# Side-chain swaps in a minibinder against an MPN domain

The target was an MPN domain-containing protein from Sphingomonadaceae.

Target sequence: MPDDPVPILITDPHAVIRLLADLGDATLERATVLYLDPNWIYLGRLDFDGTSEQVAPPLRAIIAEALRLDAARLILAHNHPGGDPRPSAADLDYTRTLARVAEALDMMLADHLILAAGQVTSLFDVRLL

Starting binder: MSELERLRAEYERAMREFEEFLRKRRNGENNDREARREALRKMRANMVAWLNYVAKEYRRRRR

Computed backbone of the complex, before any changes:
């Protein structure tokens, strides 16, 4: 019997505020991976700490949790405590690698979000810069 | 009508439109790759607009 759709995490303002507080107020780079099922229902999250200038979560950890949760979609978010919303070359390379690995496993990296200076930008939209 | 509610509704609609393309692909139905790519772009843009509006309201209310 089908259940009513559960609202996804990203459309819940309280969950968004929590994500913004966790990443936006951090003084070091941090990253969060949100795990979602094929209907965008929230399954769980992992959080990673980095340095003041870099965070590069281990791909093995991201994928292991995705498989454990039977996730179909991933959203990656990280902050830039210095306030520059532009992705680095390392951010772009990491994102491309994660997207390729996810696709090989029949999953989707739906977006990579950067939180900087109280604003959110999408890495997949940066081609327009 | 609240800007917050409007932006959330637009994001949810864009997400449903993109999900329809994914459903068609799973079922082996032909779908327009260009239209699917555009639906994904719209979903991402609406998500970003929604998130930024919530962030602005959160900062304003903390004062």
């Amino acid at each position: 019997m089908p259940d009513d759709p559960v609202p996804i995490l990203i459309t819940d303002p309280h969950a968004v505020i929590r994500l913004l507080a966790d990443l936006g107020d951090a003084t070091l780079e941090r990253a969060t991976v949100l795990y979602l099922d094929p209907n965008w229902i929230y399954l769980g999250r992992l959080d990673f700490d980095g340095t003041s200038e870099q965070v590069a979560p281990p791909l093995r950890a991201i994928i292991a949790e995705a498989l454990r949760l039977d996730a179909a979609r991933l959203i990656l978010a990280h902050n830039h405590p210095g306030g520059d919303p532009r992705p680095s070359a390392a951010d772009l390379d990491y994102t491309r690698t994660l997207a390729r690995v996810a696709e090989a496993l029949d999953m989707m990296l739906a977006d990579h979000l950067i939180l900087a200076a109280g604003q959110v930008t999408s890495l997949f939209d940066v081609r327009l810069l | 009508m609240s800007e917050l509610e409007r932006l959330r509704a637009e994001y949810e609609r864009a997400m449903r439109e993109f999900e329809e393309f994914l459903r068609k692909r799973r079922n082996g139905e032909n779908n327009d790759r260009e239209a699917r790519r555009e639906a994904l772009r719209k979903m991402r843009a609406n998500m970003v607009a929604w998130l930024n509006y919530v962030a602005k309201e959160y900062r304003r209310r903390r004062r």

Every structure and binding effect described here was predicted by computation, not measured.

Trial 1. The swap F18N replaced a phenylalanine in the binder's first helix that rested against the target's Trp40 and Met108. It was predicted to impair binding and was dropped. The variant could not be placed reliably on the target, perhaps because a small, polar asparagine covered those greasy side chains poorly.

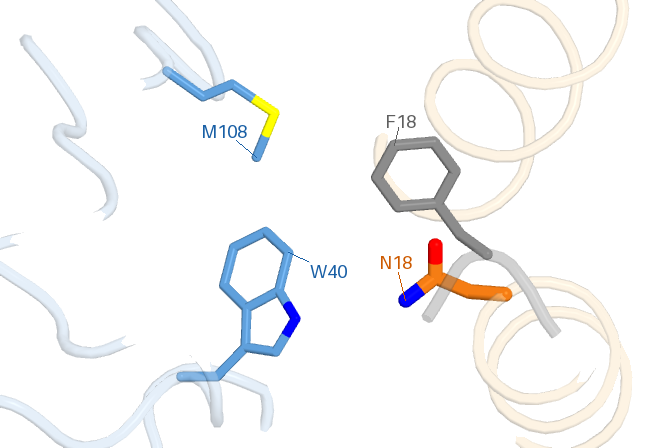
F18N beside Trp40 and Met108, with the old side chain gray, the new one orange and target residues blue. Only one of the repeated predictions is pictured each time, with dashes for its possible hydrogen bonds; the description keeps to bonds found in a majority of the models.

Trial 2. S2T changed a serine near the binder's N terminus that had no lasting contact with the target. Predicted binding was about the same, so serine stayed. The variant's placement was uncertain, leaving little to interpret.

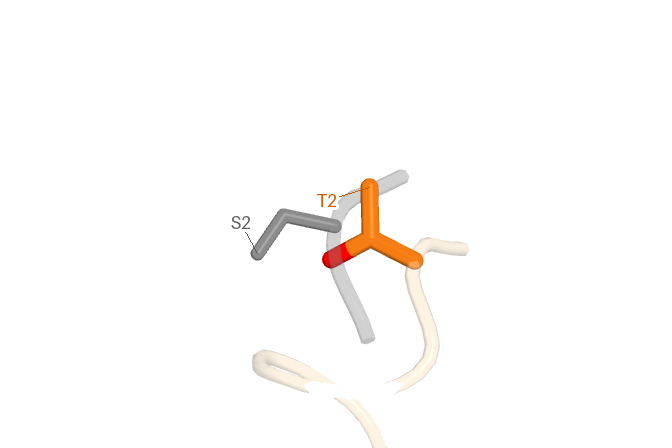
S2T, overlaid on the earlier design's pose.

Trial 3. R44K altered a second-helix arginine that hydrogen-bonded to the target's Ala110 backbone and lay against Asp111 and Phe124. The swap was predicted to impair binding and was discarded. No dependable complex emerged. Lysine kept the charge, so arginine's flat, hydrogen-bonding tip probably mattered.

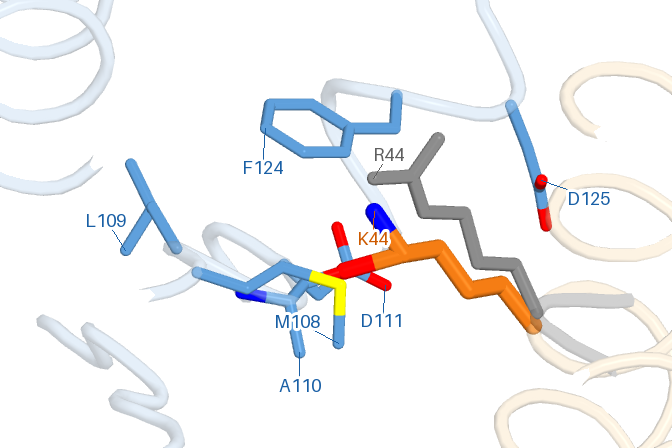
R44K with target residues including Ala110, Asp111 and Phe124.

Trial 4. M43G removed a second-helix side chain that touched the target's Trp40. This was predicted to impair binding, and methionine stayed. The binder's position became unclear. Glycine may have both uncovered the tryptophan and loosened the helix.

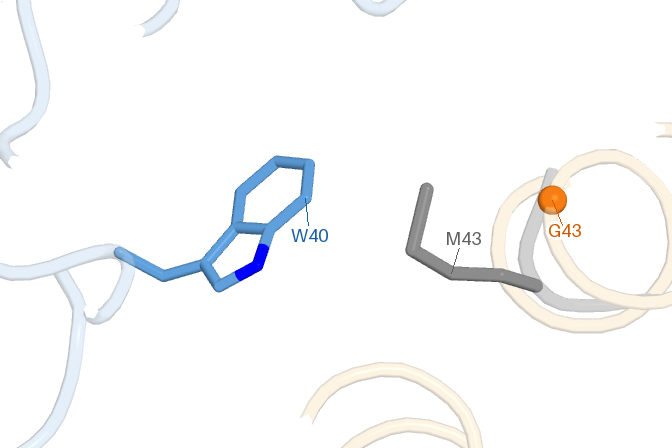
M43G near target Trp40, overlaid on the earlier pose.

Trial 5. F18D put aspartate in place of the binder ring that met the target's Trp40 and Met108. Predicted to impair binding, it was set aside. There was no trustworthy pose, but a short, charged side chain was probably a poor partner for this hydrophobic patch.

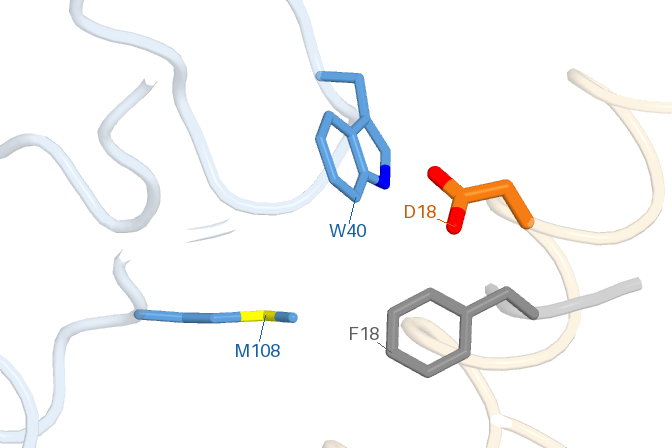
F18D near target Trp40 and Met108, overlaid on the earlier pose.

Trial 6. L22Y enlarged a first-helix leucine that only grazed the target's Arg73. Predicted binding hardly moved, and the swap was not kept. Tyrosine settled against Arg73, while the binder's Trp50 and Arg59 lost hydrogen bonds to the target backbone at Ile10 and Gly118. The gain and losses may have cancelled.

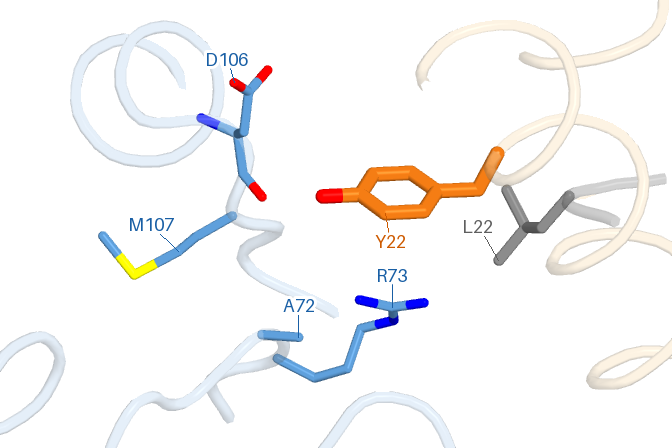
L22Y with target Ala72, Arg73, Asp106 and Met107.

Trial 7. L51A trimmed a second-helix leucine nestled against the target's Val16 and Val120. It was predicted to impair binding and was dropped. The variant found no convincing seat, likely because alanine was too short to fill the space between the valines.

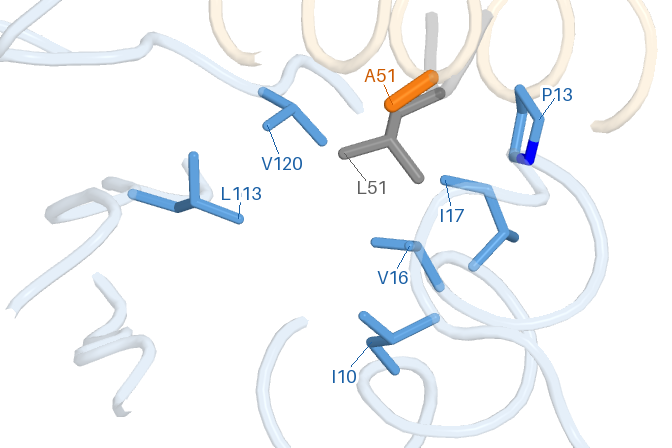
L51A among target residues including Val16 and Val120.

Trial 8. F18Y added a hydroxyl to the binder ring beside the target's Trp40 and Met108. The addition was predicted to impair binding, so phenylalanine remained. The new contacts could not be resolved. Asparagine, aspartate and tyrosine all brought polarity, suggesting that this patch preferred a wholly nonpolar partner.

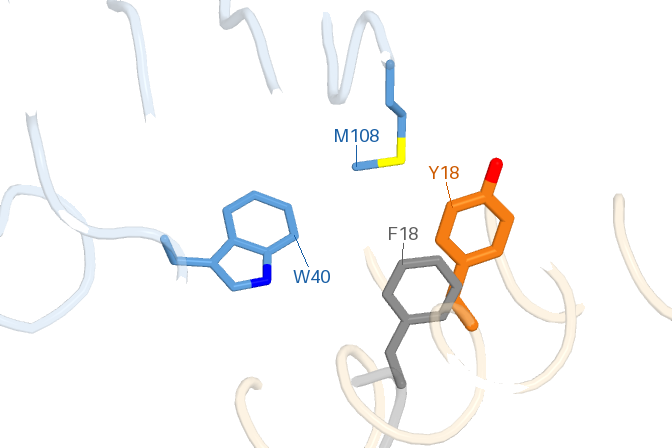
F18Y beside target Trp40 and Met108.

Trial 9. L40I moved the branch point of a second-helix side chain that leaned on the target's Met108. This was predicted to impair binding and was not adopted. No reliable arrangement appeared. Both residues are greasy and equal in size, so shape or isoleucine's weaker helix preference may have been responsible.

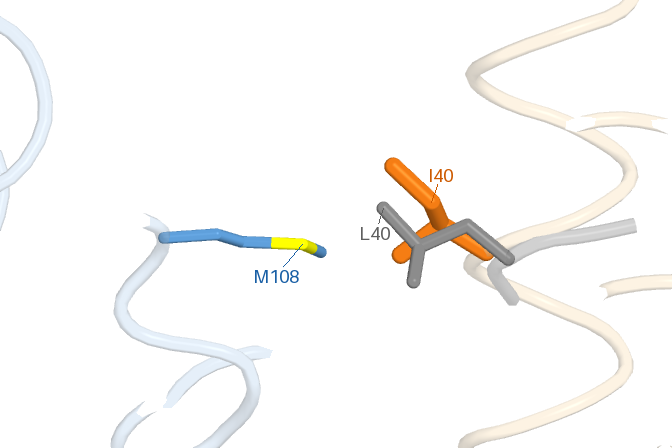
L40I near target Met108, overlaid on the earlier pose.

Trial 10. N52S shortened a second-helix asparagine that touched the target's Val120 and hydrogen-bonded to its backbone. The swap was predicted to impair binding, leaving the starting binder as the best design so far. Although the geometry was uncertain, serine probably could not reach the same backbone partner.

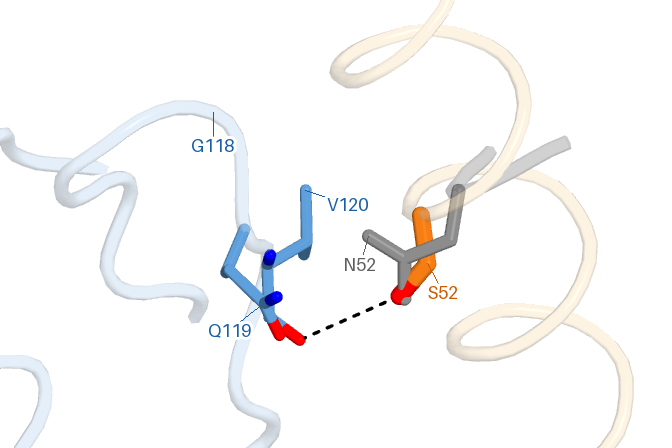
N52S with target Gly118, Gln119 and Val120.

Trial 11. L22E put a negative charge where the binder's leucine had brushed the target's Arg73. It was predicted to improve binding greatly and became the best design so far. Glu22 itself made no steady target contact. Instead, the binder's Glu19 formed a salt bridge with target Arg73, its Arg44 gained a hydrogen bond to the target's Leu109 backbone, and its Met47 reached target Leu113. Meanwhile, binder Glu12 and Ala55 lost touch with target Thr11 and Leu20, and binder Trp50 lost its backbone hydrogen bond. Trading a mostly idle greasy group for an acid near an arginine may have favored a different seating.

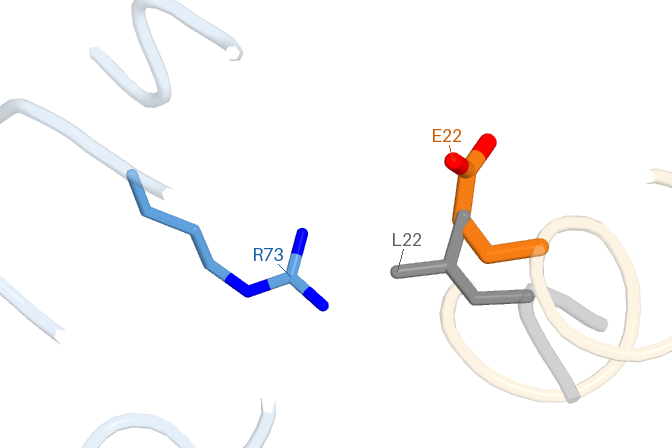
L22E near target Arg73.

Trial 12. With L22E carried forward, N31V changed a binder loop residue that had no persistent target contact. Predicted binding was essentially unchanged, and asparagine stayed. Valine likewise found no partner, and the loss of contact between binder Val54 and target Ile17 seemed to cost little.

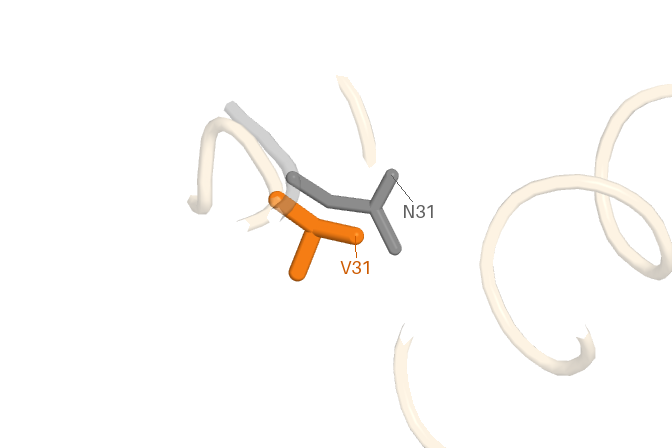
Close-up of N31V.

Trial 13. L40F placed a ring where the binder's leucine met the target's Met108. It was predicted to impair binding severely and was rejected. The complex could no longer be modelled with confidence. Together with the isoleucine result, this suggested that the site needed leucine's shape as well as its greasiness.

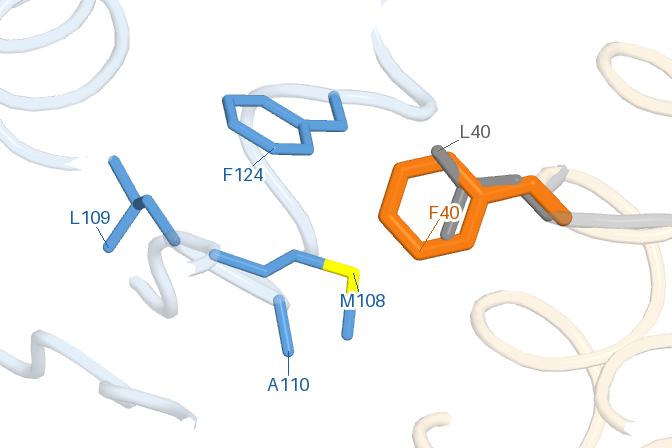
L40F with target Met108, Leu109, Ala110 and Phe124.

Trial 14. V48N replaced a second-helix valine lying against the target's Thr121 and Ser122. The swap was predicted to impair binding and was dropped. Asparagine hydrogen-bonded to the target's Asp125 and Ser122 backbone, and contacts with target Thr11 and Leu20 appeared elsewhere. However, binder Arg44 and Met47 lost their packing against target Asp111 and Leu113. The new bonds may not have repaid that loss plus the cost of stripping water from an amide.

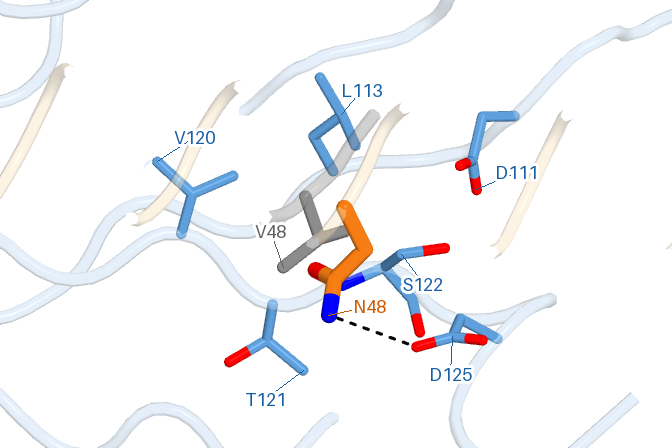
V48N with target residues including Thr121, Ser122 and Asp125.

Trial 15. L51V shortened the binder leucine that touched the target's Val16 and Val120. It was predicted to impair binding, so leucine stayed. Valine still reached both, but the salt bridge between binder Glu19 and target Arg73 disappeared. As with alanine, a smaller side chain may have disturbed how the whole binder sat.

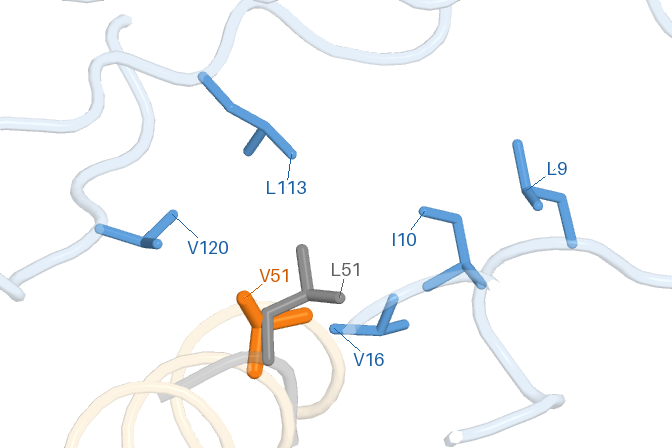
L51V among target residues including Val16 and Val120.

Trial 16. R8E reversed the charge of a first-helix arginine resting on the target's Ile10. Binding was predicted to stay about level, and the swap was left out. Glutamate just skimmed target Leu9, while binder Leu51 and Val54 lost contact with target Val16. The contacts did not explain why these losses were tolerated.

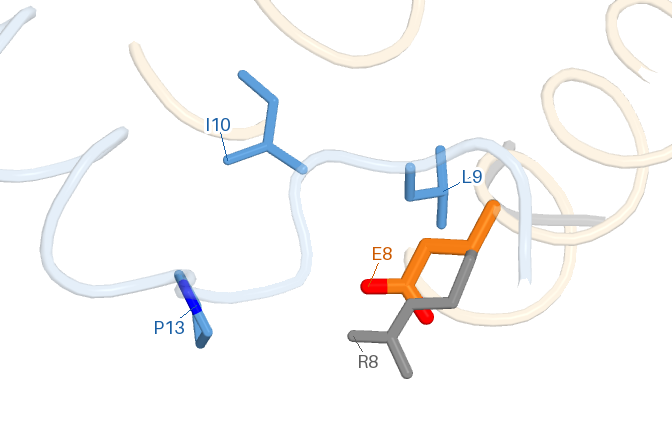
R8E with target Leu9, Ile10 and Pro13.

Trial 17. M47F replaced a second-helix methionine that lay against the target's Asp111 and Leu113. Predicted to improve binding, it joined L22E in the best design so far. The ring took different target partners: Thr11, Pro13 and Val16. Binder Leu51 also gained target Pro13 and Ile17, and binder Val54 gained target His14, although the binder's Glu19, Val48 and Val54 each gave up some packing. A broad, rigid ring probably fitted well against the start of this target helix.

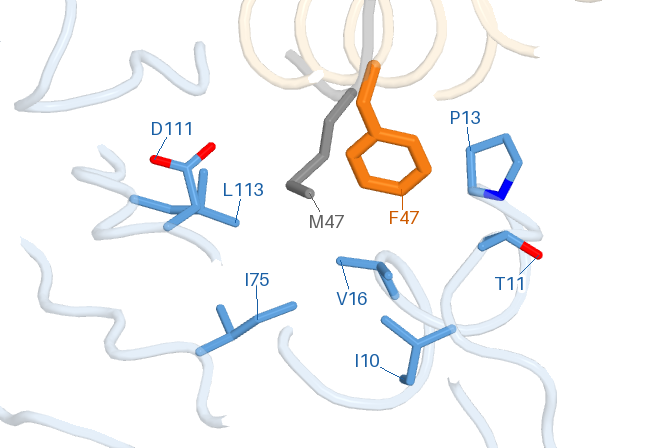
M47F with target residues including Thr11, Pro13, Val16, Asp111 and Leu113.

Trial 18. M15H exchanged a first-helix methionine that touched the target's Trp40. The swap was predicted to improve binding and was kept. Histidine stayed against Trp40, and binder Phe47 added a contact with target Asp12. A compact ring may have suited the tryptophan better than a flexible chain, though the contacts changed too little to settle the reason.

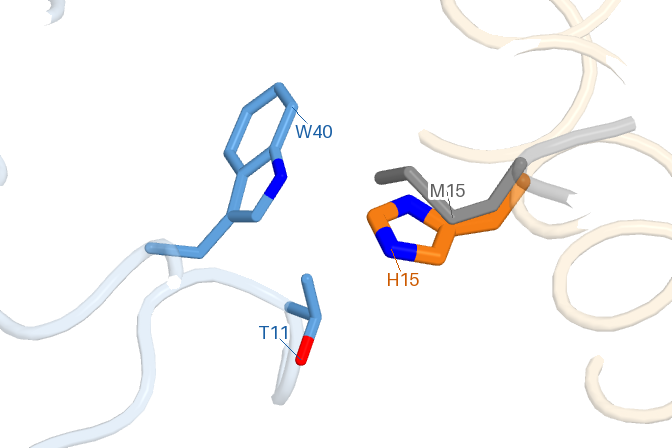
M15H beside target Thr11 and Trp40.

Trial 19. V54N replaced a second-helix valine that sat against the target's Pro13, His14 and Ile17. It was predicted to impair binding sharply and was discarded. Asparagine made only glancing contact with Pro13 and Ile17, and binder Phe47 lost target Asp12. The polar amide was probably a poor match for this largely nonpolar surface.

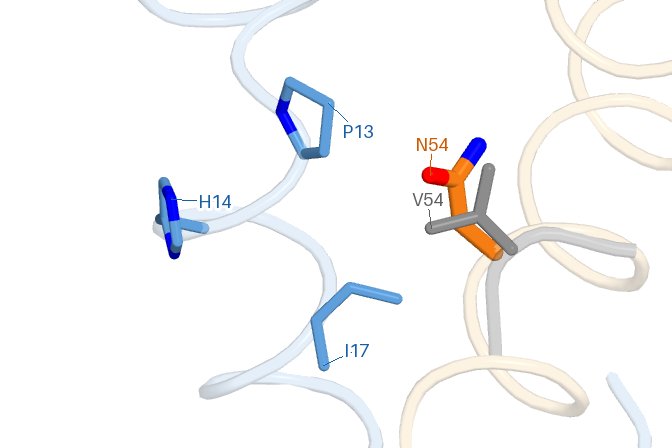
V54N with target Pro13, His14 and Ile17.

The best design overall carried M15H/L22E/M47F. It was predicted to bind far better than the starting binder, with a confidently modelled interface.

Final binder: MSELERLRAEYERAHREFEEFERKRRNGENNDREARREALRKMRANFVAWLNYVAKEYRRRRR

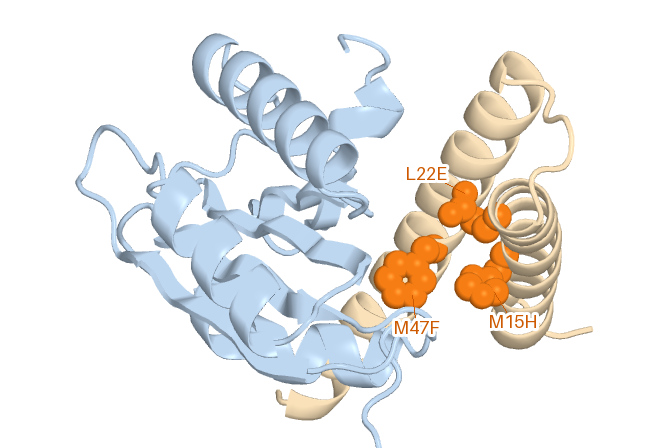
The final complex, with the target pale blue, the binder pale orange and the M15H/L22E/M47F side chains as orange spheres.

For this target, the predictions favored close packing on two patches. Around the target's Pro13, Val16 and Ile17, the binder did best with an aromatic ring at 47, a full-length leucine at 51 and a nonpolar valine at 54. Around the target's Trp40 and Met108, it did best with histidine at 15, phenylalanine at 18, leucine at 40 and methionine at 43.

Among polar residues, the predictions favored binder Arg44 and Asn52, which reached the target's backbone, and acids at 19 and 22 near the target's Arg73, with Glu19 forming the salt bridge. They disfavored polar swaps at binder positions 18, 48 and 54, smaller side chains at 43, 51 and 52, and even seemingly mild substitutes at 40 and 44.